The target is a DUF6318 domain-containing protein from Kocuria.

Target sequence: MPASLDGPAQNVPKPVMPALAREESREGAQAFLDYWSDAMWYAYQTGDTSYARDITSSACEACLAELDELDSVYDDGSWAIGARESLTIEQAELFEAGDGVYKPVVVYVREPGQLVSDAGVQLNAPGEPGDKSVLYMDFAEQGWIYITLAPIAGGKG

Starting minibinder: MSLLRRIRLLALFTGYSFDEEYYEALVENAEDPEELKAMSDEELYRYVRKANAEAYIERELARYR

In silico complex, binder last:
Amino acid sequence: MPASLDGPAQNVPKPVMPALAREESREGAQAFLDYWSDAMWYAYQTGDTSYARDITSSACEACLAELDELDSVYDDGSWAIGARESLTIEQAELFEAGDGVYKPVVVYVREPGQLVSDAGVQLNAPGEPGDKSVLYMDFAEQGWIYITLAPIAGGKG
Amino acid sequence: MSLLRRIRLLALFTGYSFDEEYYEALVENAEDPEELKAMSDEELYRYVRKANAEAYIERELARYR
């Protein structure tokens, strides 16, 4: 049941990492980002940030601050509506930067979102319709790791 | 809610979240805090997103050089 002004989402499917998402390939990287999208969605819809944290580099302070703030939102009895995120690799091939780190150009999309409590809508955030960014992602022994999403100089950030 | 709290919550959606100290400085260093208080959610979101993206380049990306 989707989130609404009457309450948070219910029966949200847990994200599942497909076998393809564990492969060091362009297709594997995209499958991993599709899993990342599901993990972030689960976090926003339920307040359970554990799946997103498990695939996010501990070195990304901004990433972890986002997940911490989301935990705080749900601890306070608020919840989110919308804000579905996706990342799509634009390149036909991935190129390793020489140490397992990949830096593909991606298109970031986020739907509009709301924060809501039993007192009603607390705020509304517009969506991001398709900003190009550079994603830093690492292929390590445990598989892909989301490192960070960097704005492109001279483009929409 | 307070300007600071509103900024922190809107920043959640930007994807470039920072700690409390960062947002305290953002508000303290604003040229016109009353203008920020008067902004709609959309206006304030765009203000915060721009500031956070610039800070992200300087702070977070420096660690990956």

Every structure here is predicted, and every verdict on binding is computed from those models rather than measured.

## Glu60Trp

We begin with Glu60Trp, in the binder's fourth helix, and predicted binding stays about the same. The glutamate hydrogen-bonds to the backbone of target Glu61 and Ala62, but sits near Glu61's negative charge. Tryptophan instead rests against target Tyr136, Ile147 and Thr148, while binder Leu61 and Tyr64 lose contacts in that area. It looks like an even trade, and the starting design remains our incumbent, the one to beat.

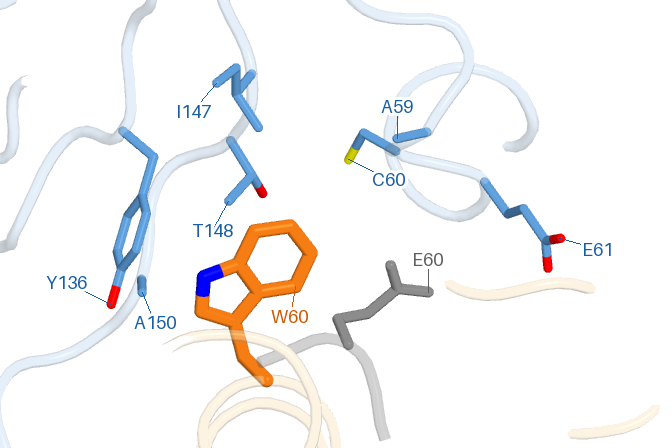
Glu60Trp, with the old side chain gray, the new one orange and target residues, including Glu61, Tyr136 and Ile147, blue. Here and below, any dashes link polar atoms that lie close in one sampled model; the discussion ignores those that don't recur across predictions.

## Leu12Met

Moving to the first helix, Leu12Met gives a better predicted binder. Both side chains touch target Tyr44, Glu69 and Leu70, but methionine gives up Glu66 and reaches Val73 and Leu115. Its flexible, unbranched chain probably fits these hydrophobic residues more comfortably. This mutant becomes the incumbent.

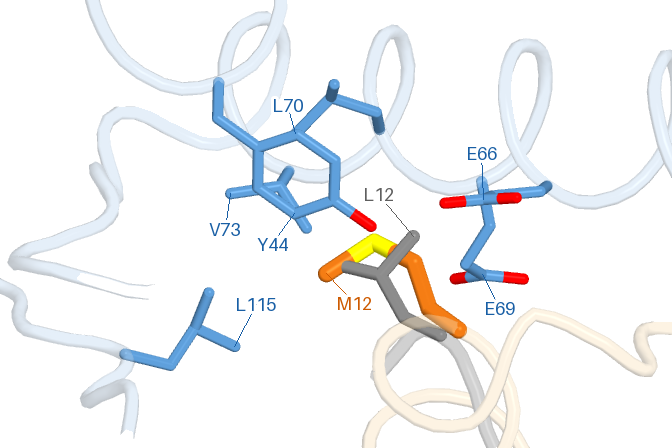
Leu12Met among target Tyr44, Leu70, Val73 and Leu115.

## Tyr45Glu

With Tyr45Glu, in the fourth helix, we expect a far weaker binder. Tyrosine hydrogen-bonds to target Arg110 and Glu128 and lies against Ala125, Pro126 and Glu128. Glutamate retains only the Pro126 contact, and its charge may be unwelcome near Glu128. We keep the tyrosine.

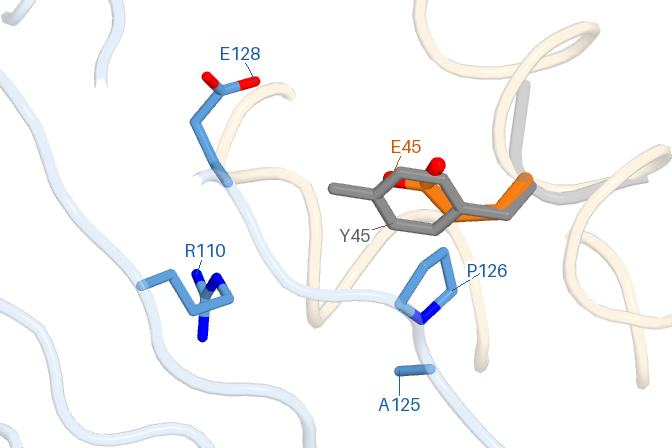
Tyr45Glu with target Arg110, Ala125, Pro126 and Glu128.

## Met12Gly

Next comes Met12Gly, a much poorer predicted binder than the incumbent. The backbone hydrogen bond to target Tyr44 survives, but all of this position's packing against Tyr44, Glu69, Leu70, Val73 and Leu115 disappears. Glycine presumably leaves a hole, and may also loosen the helix. Methionine stays.

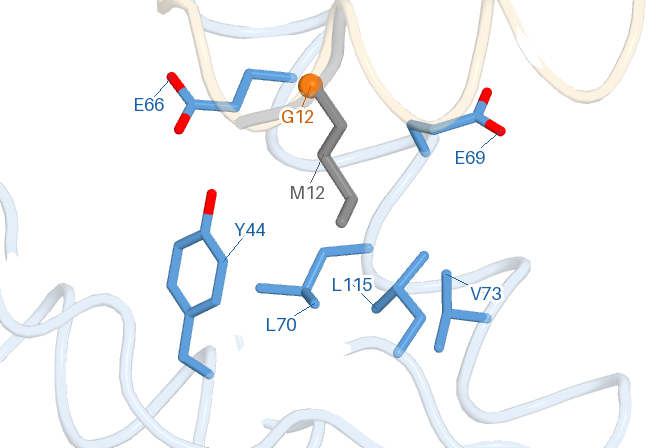
Met12Gly with target Tyr44, Glu69, Leu70, Val73 and Leu115.

## Glu42Ile

What about Glu42Ile, in the fourth helix? It is expected to bind about as well as the incumbent. Either residue touches just Pro126 on the target, so the extra hydrophobicity seems to find nothing new to cover. We leave this mutation behind.

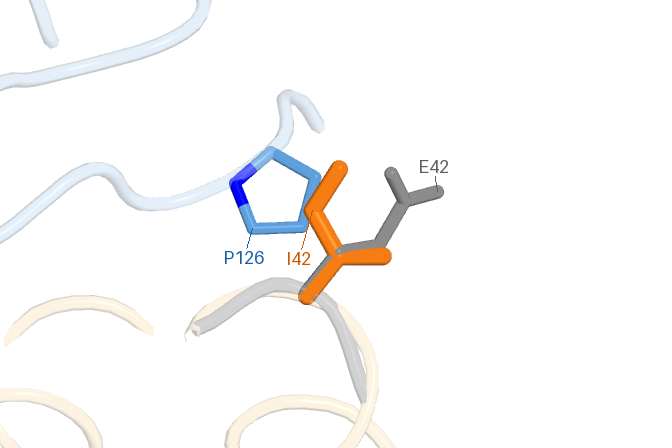
Glu42Ile beside target Pro126.

## Arg49Thr

Two turns along, Arg49Thr is expected to be a weaker binder. Arginine forms salt bridges with target Glu128 and Asp131, although it also lies near the positive Lys156. The short, neutral threonine makes no lasting contact with the target. Losing those charge pairs is the likely cost, and we retain arginine.

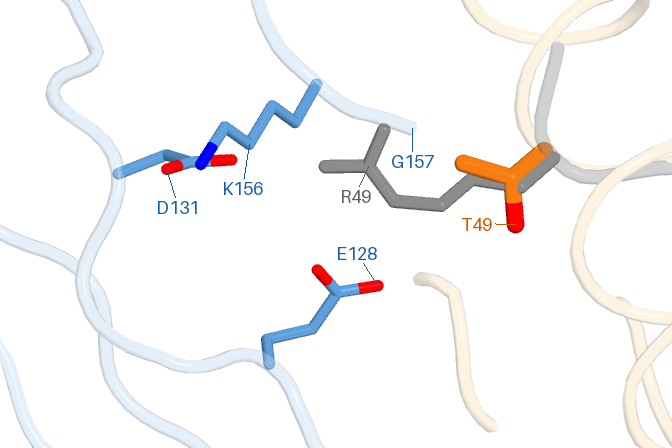
Arg49Thr with target Glu128, Asp131 and Lys156.

## Phe13Leu

Back in the first helix, Phe13Leu leaves predicted binding essentially unchanged. The ring sits among target Tyr44, Ala83, Arg110, Gly113, Leu115 and Ala125. Leucine still touches Tyr44, Leu115 and Ala125 and keeps the backbone hydrogen bond to Arg110, though binder Tyr45 loses its own bond to that arginine. A smaller hydrophobic group apparently suffices, but without a gain, we keep phenylalanine.

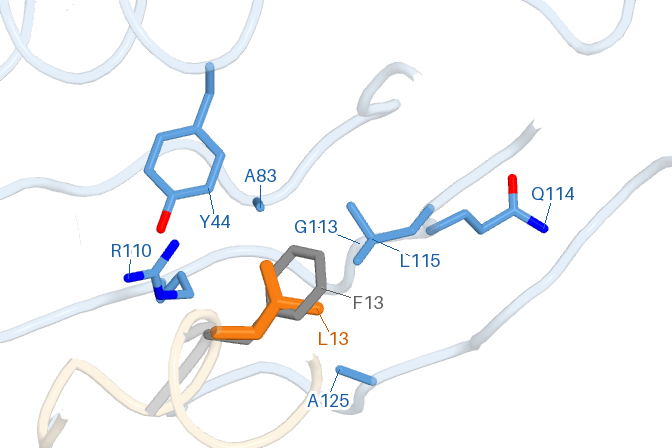
Phe13Leu among target Tyr44, Arg110, Leu115 and Ala125.

## Glu60Lys

Now a charge reversal, Glu60Lys, which is neither a better nor a poorer predicted binder. Lysine replaces the like-charge pairing with target Glu61 by a salt bridge. You might expect that to help, and the contacts don't explain why it doesn't. The incumbent stands.

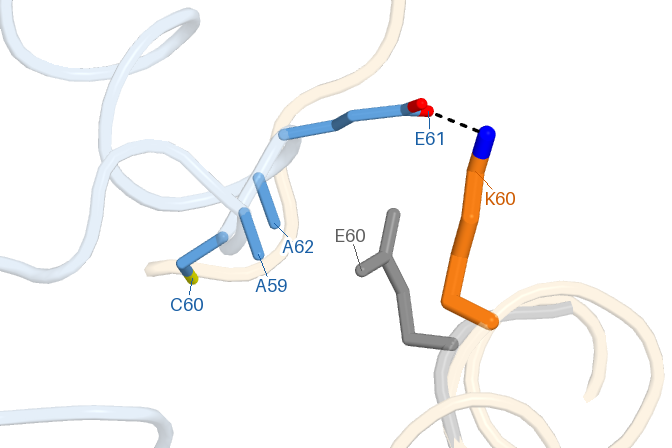
Glu60Lys near target Cys60, Glu61 and Ala62.

## Ala53Lys

Ala53Lys, also in the fourth helix, is expected to be a stronger binder. Alanine only grazes target Pro151, whereas lysine lies against it. No new salt bridge appears, so the benefit may come from the hydrocarbon part of lysine meeting the proline ring. Elsewhere, binder Phe13 picks up target Leu123, and binder Tyr45 loses target Ala125. We carry Lys53 forward alongside Met12.

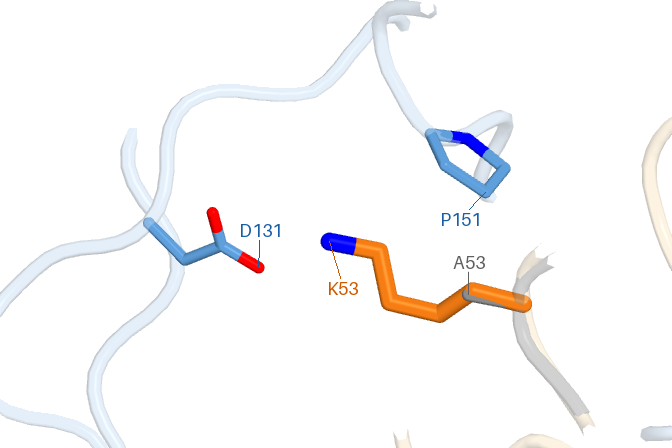
Ala53Lys with target Asp131 and Pro151.

## Arg5Leu

Early in the first helix, Arg5Leu makes little difference to predicted binding. Arginine's salt bridges to target Glu69 and Asp76 vanish, and leucine finds no regular partner. Compare that with binder Arg49: salt bridges seem to differ in worth, perhaps because water competes better for some than for others. The mutation is not adopted.

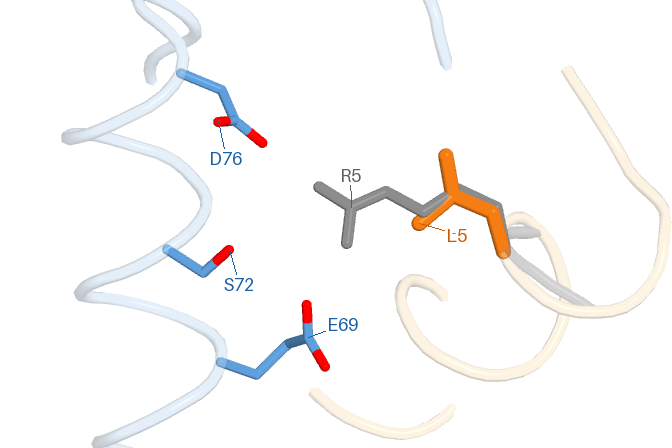
Arg5Leu with target Glu69, Ser72 and Asp76.

## Tyr45Val

Our next mutant, Tyr45Val, is a poorer predicted binder. Like glutamate earlier, valine touches only target Pro126 and loses the hydrogen bonds to Arg110 and Glu128. Since valine is neutral, repulsion alone cannot account for both results. Tyrosine's reach and hydroxyl group probably matter, and it stays.

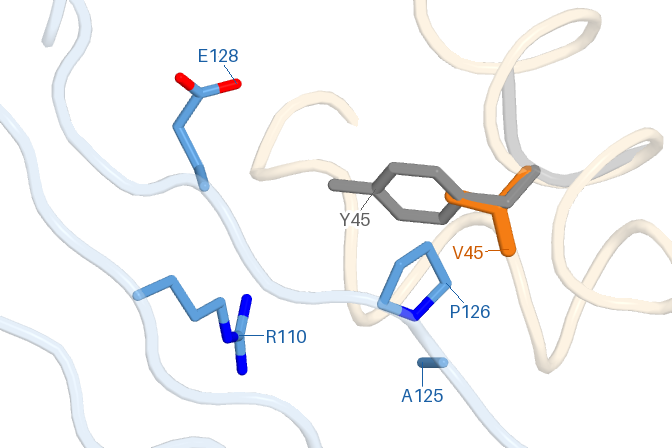
Tyr45Val with target Arg110, Pro126 and Glu128.

## Phe18Gln

In the loop after the first helix, Phe18Gln yields a better predicted binder. Both residues merely brush target Ala65, so the local contacts offer no explanation. Farther away, binder Glu60 gains contact with target Cys60 and a hydrogen bond to the Glu61 backbone, and binder Arg63 gains a salt bridge to Glu61. Binder Phe13 and Tyr64 lose some contact. The effect may be indirect, through how the binder settles. Gln18 joins the incumbent.

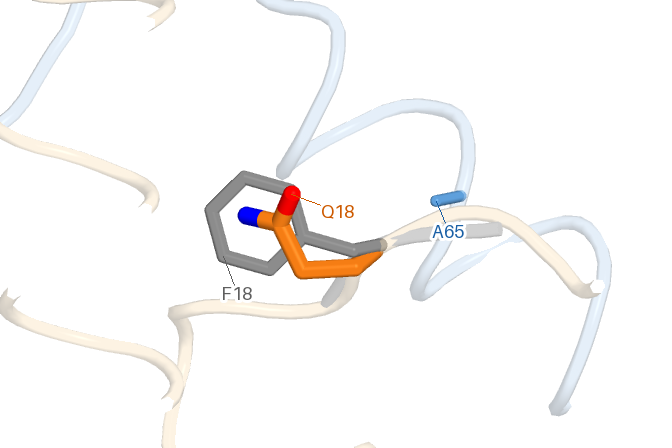
Phe18Gln near target Ala65.

## Glu60His

From Glu60His we get a weaker binder, according to the prediction. In this incumbent, the glutamate touches target Cys60 and Glu61 and hydrogen-bonds to the backbone of Glu61 and Ala62. Histidine holds no consistent contact, and binder Leu61 and Arg63 lose contacts too. Tryptophan and lysine, tested in earlier incumbents, each found interactions of their own, which may be why they were tolerated. We keep glutamate.

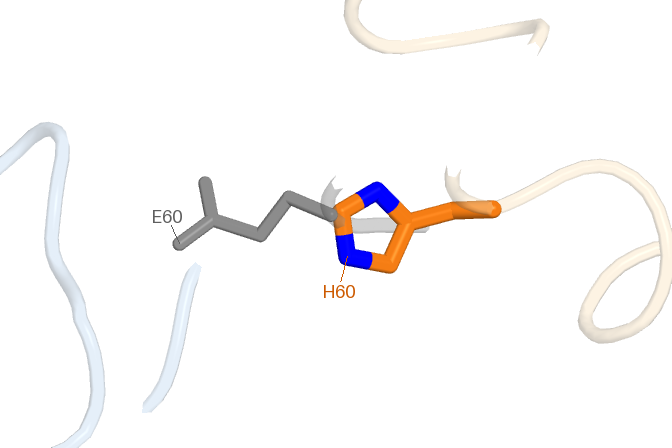
Glu60His, with the previous binder overlaid on the new pose and no target residue near enough to draw.

## Phe13Asp

Phe13Asp is a far poorer predicted binder. Phenylalanine nestles among target Tyr44, Ala83, Leu115, Leu123 and Ala125, but this mutant cannot be placed reliably on the target, so we have no new contacts to read. Given that leucine was tolerated, the likely problem is putting a short, charged group into mostly hydrophobic surroundings. Phenylalanine remains.

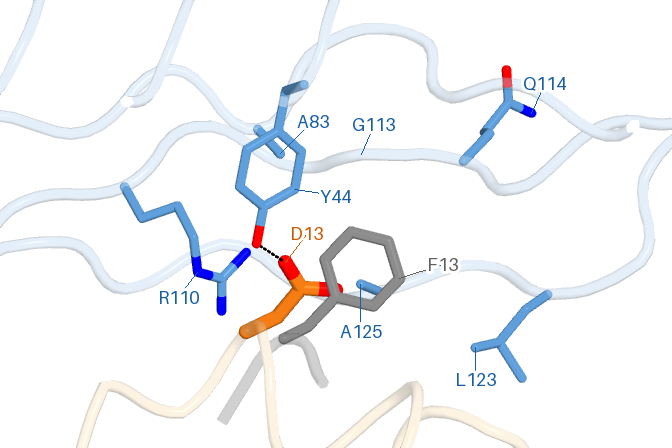
Phe13Asp with target Tyr44, Ala83, Arg110, Leu123 and Ala125.

## Met12Trp

Next door, Met12Trp is expected to be a much weaker binder. Tryptophan keeps target Glu69, Leu70 and Val73 and adds Tyr44 and Ala80, but loses Leu115. Binder Arg8, Leu9 and Leu10 also shed contacts, suggesting that the bulky ring disturbs how the helix sits. Together with glycine, this argues for a site that is particular about size and shape. We stay with methionine.

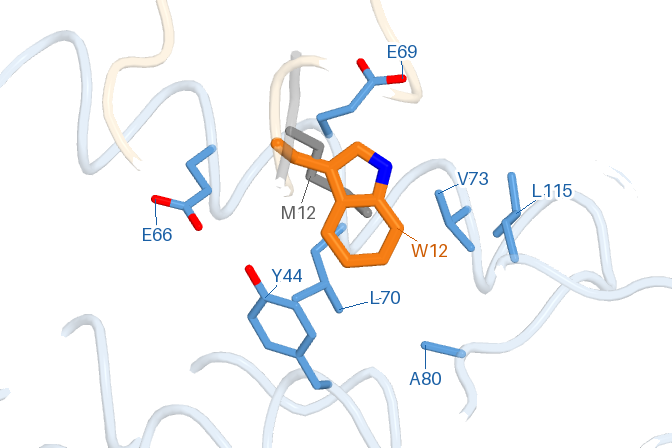
Met12Trp among target Tyr44, Leu70, Val73, Ala80 and Leu115.

## Glu42Phe

For Glu42Phe, predicted binding is about level with the incumbent. Like glutamate and isoleucine, phenylalanine touches only target Pro126. Binder Met1, Phe13 and Tyr45 gain contacts to no evident benefit. This position seems fairly indifferent to side-chain chemistry, and the incumbent is unchanged.

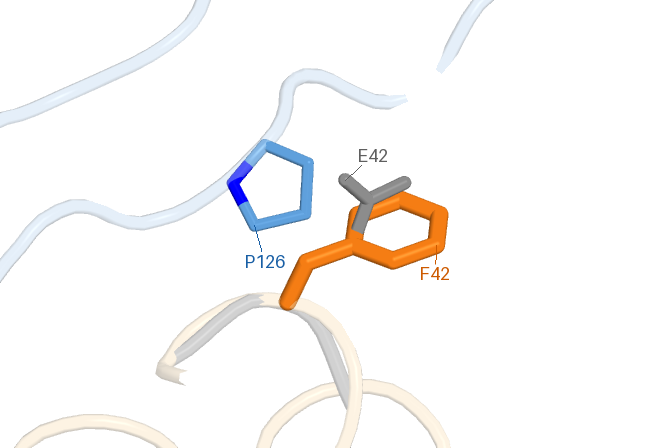
Glu42Phe beside target Pro126.

## What this target wants

The best design carries Leu12Met + Phe18Gln + Ala53Lys. It is a far better predicted binder than the starting design, and its interface is modelled with confidence.

Final sequence: MSLLRRIRLLAMFTGYSQDEEYYEALVENAEDPEELKAMSDEELYRYVRKANKEAYIERELARYR

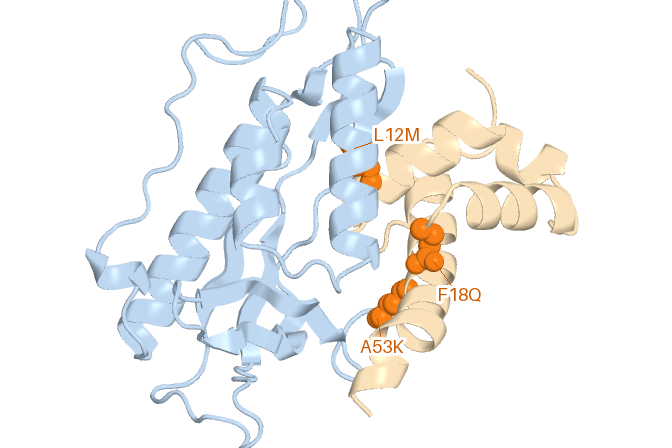
The final complex, with the target pale blue, the binder pale orange and the side chains from Leu12Met + Phe18Gln + Ala53Lys as orange spheres.

So what do the predictions favor? On the binder's first helix, they favor a flexible, medium-sized hydrophobic residue at 12, with methionine reaching target Val73 and Leu115, and phenylalanine or leucine at 13. On the fourth helix, they favor tyrosine at 45 to bond with target Arg110 and Glu128, arginine at 49 to pair with Glu128, and lysine at 53 to reach Pro151. Binder position 60 appears to need a side chain that stays engaged with the target, as glutamate does. At 18, glutamine is preferred to phenylalanine for uncertain reasons, while positions 5 and 42 tolerate the changes tried.

The same predictions argue against glycine or tryptophan at 12, aspartate at 13, shorter side chains at 45 and 49, and histidine at 60.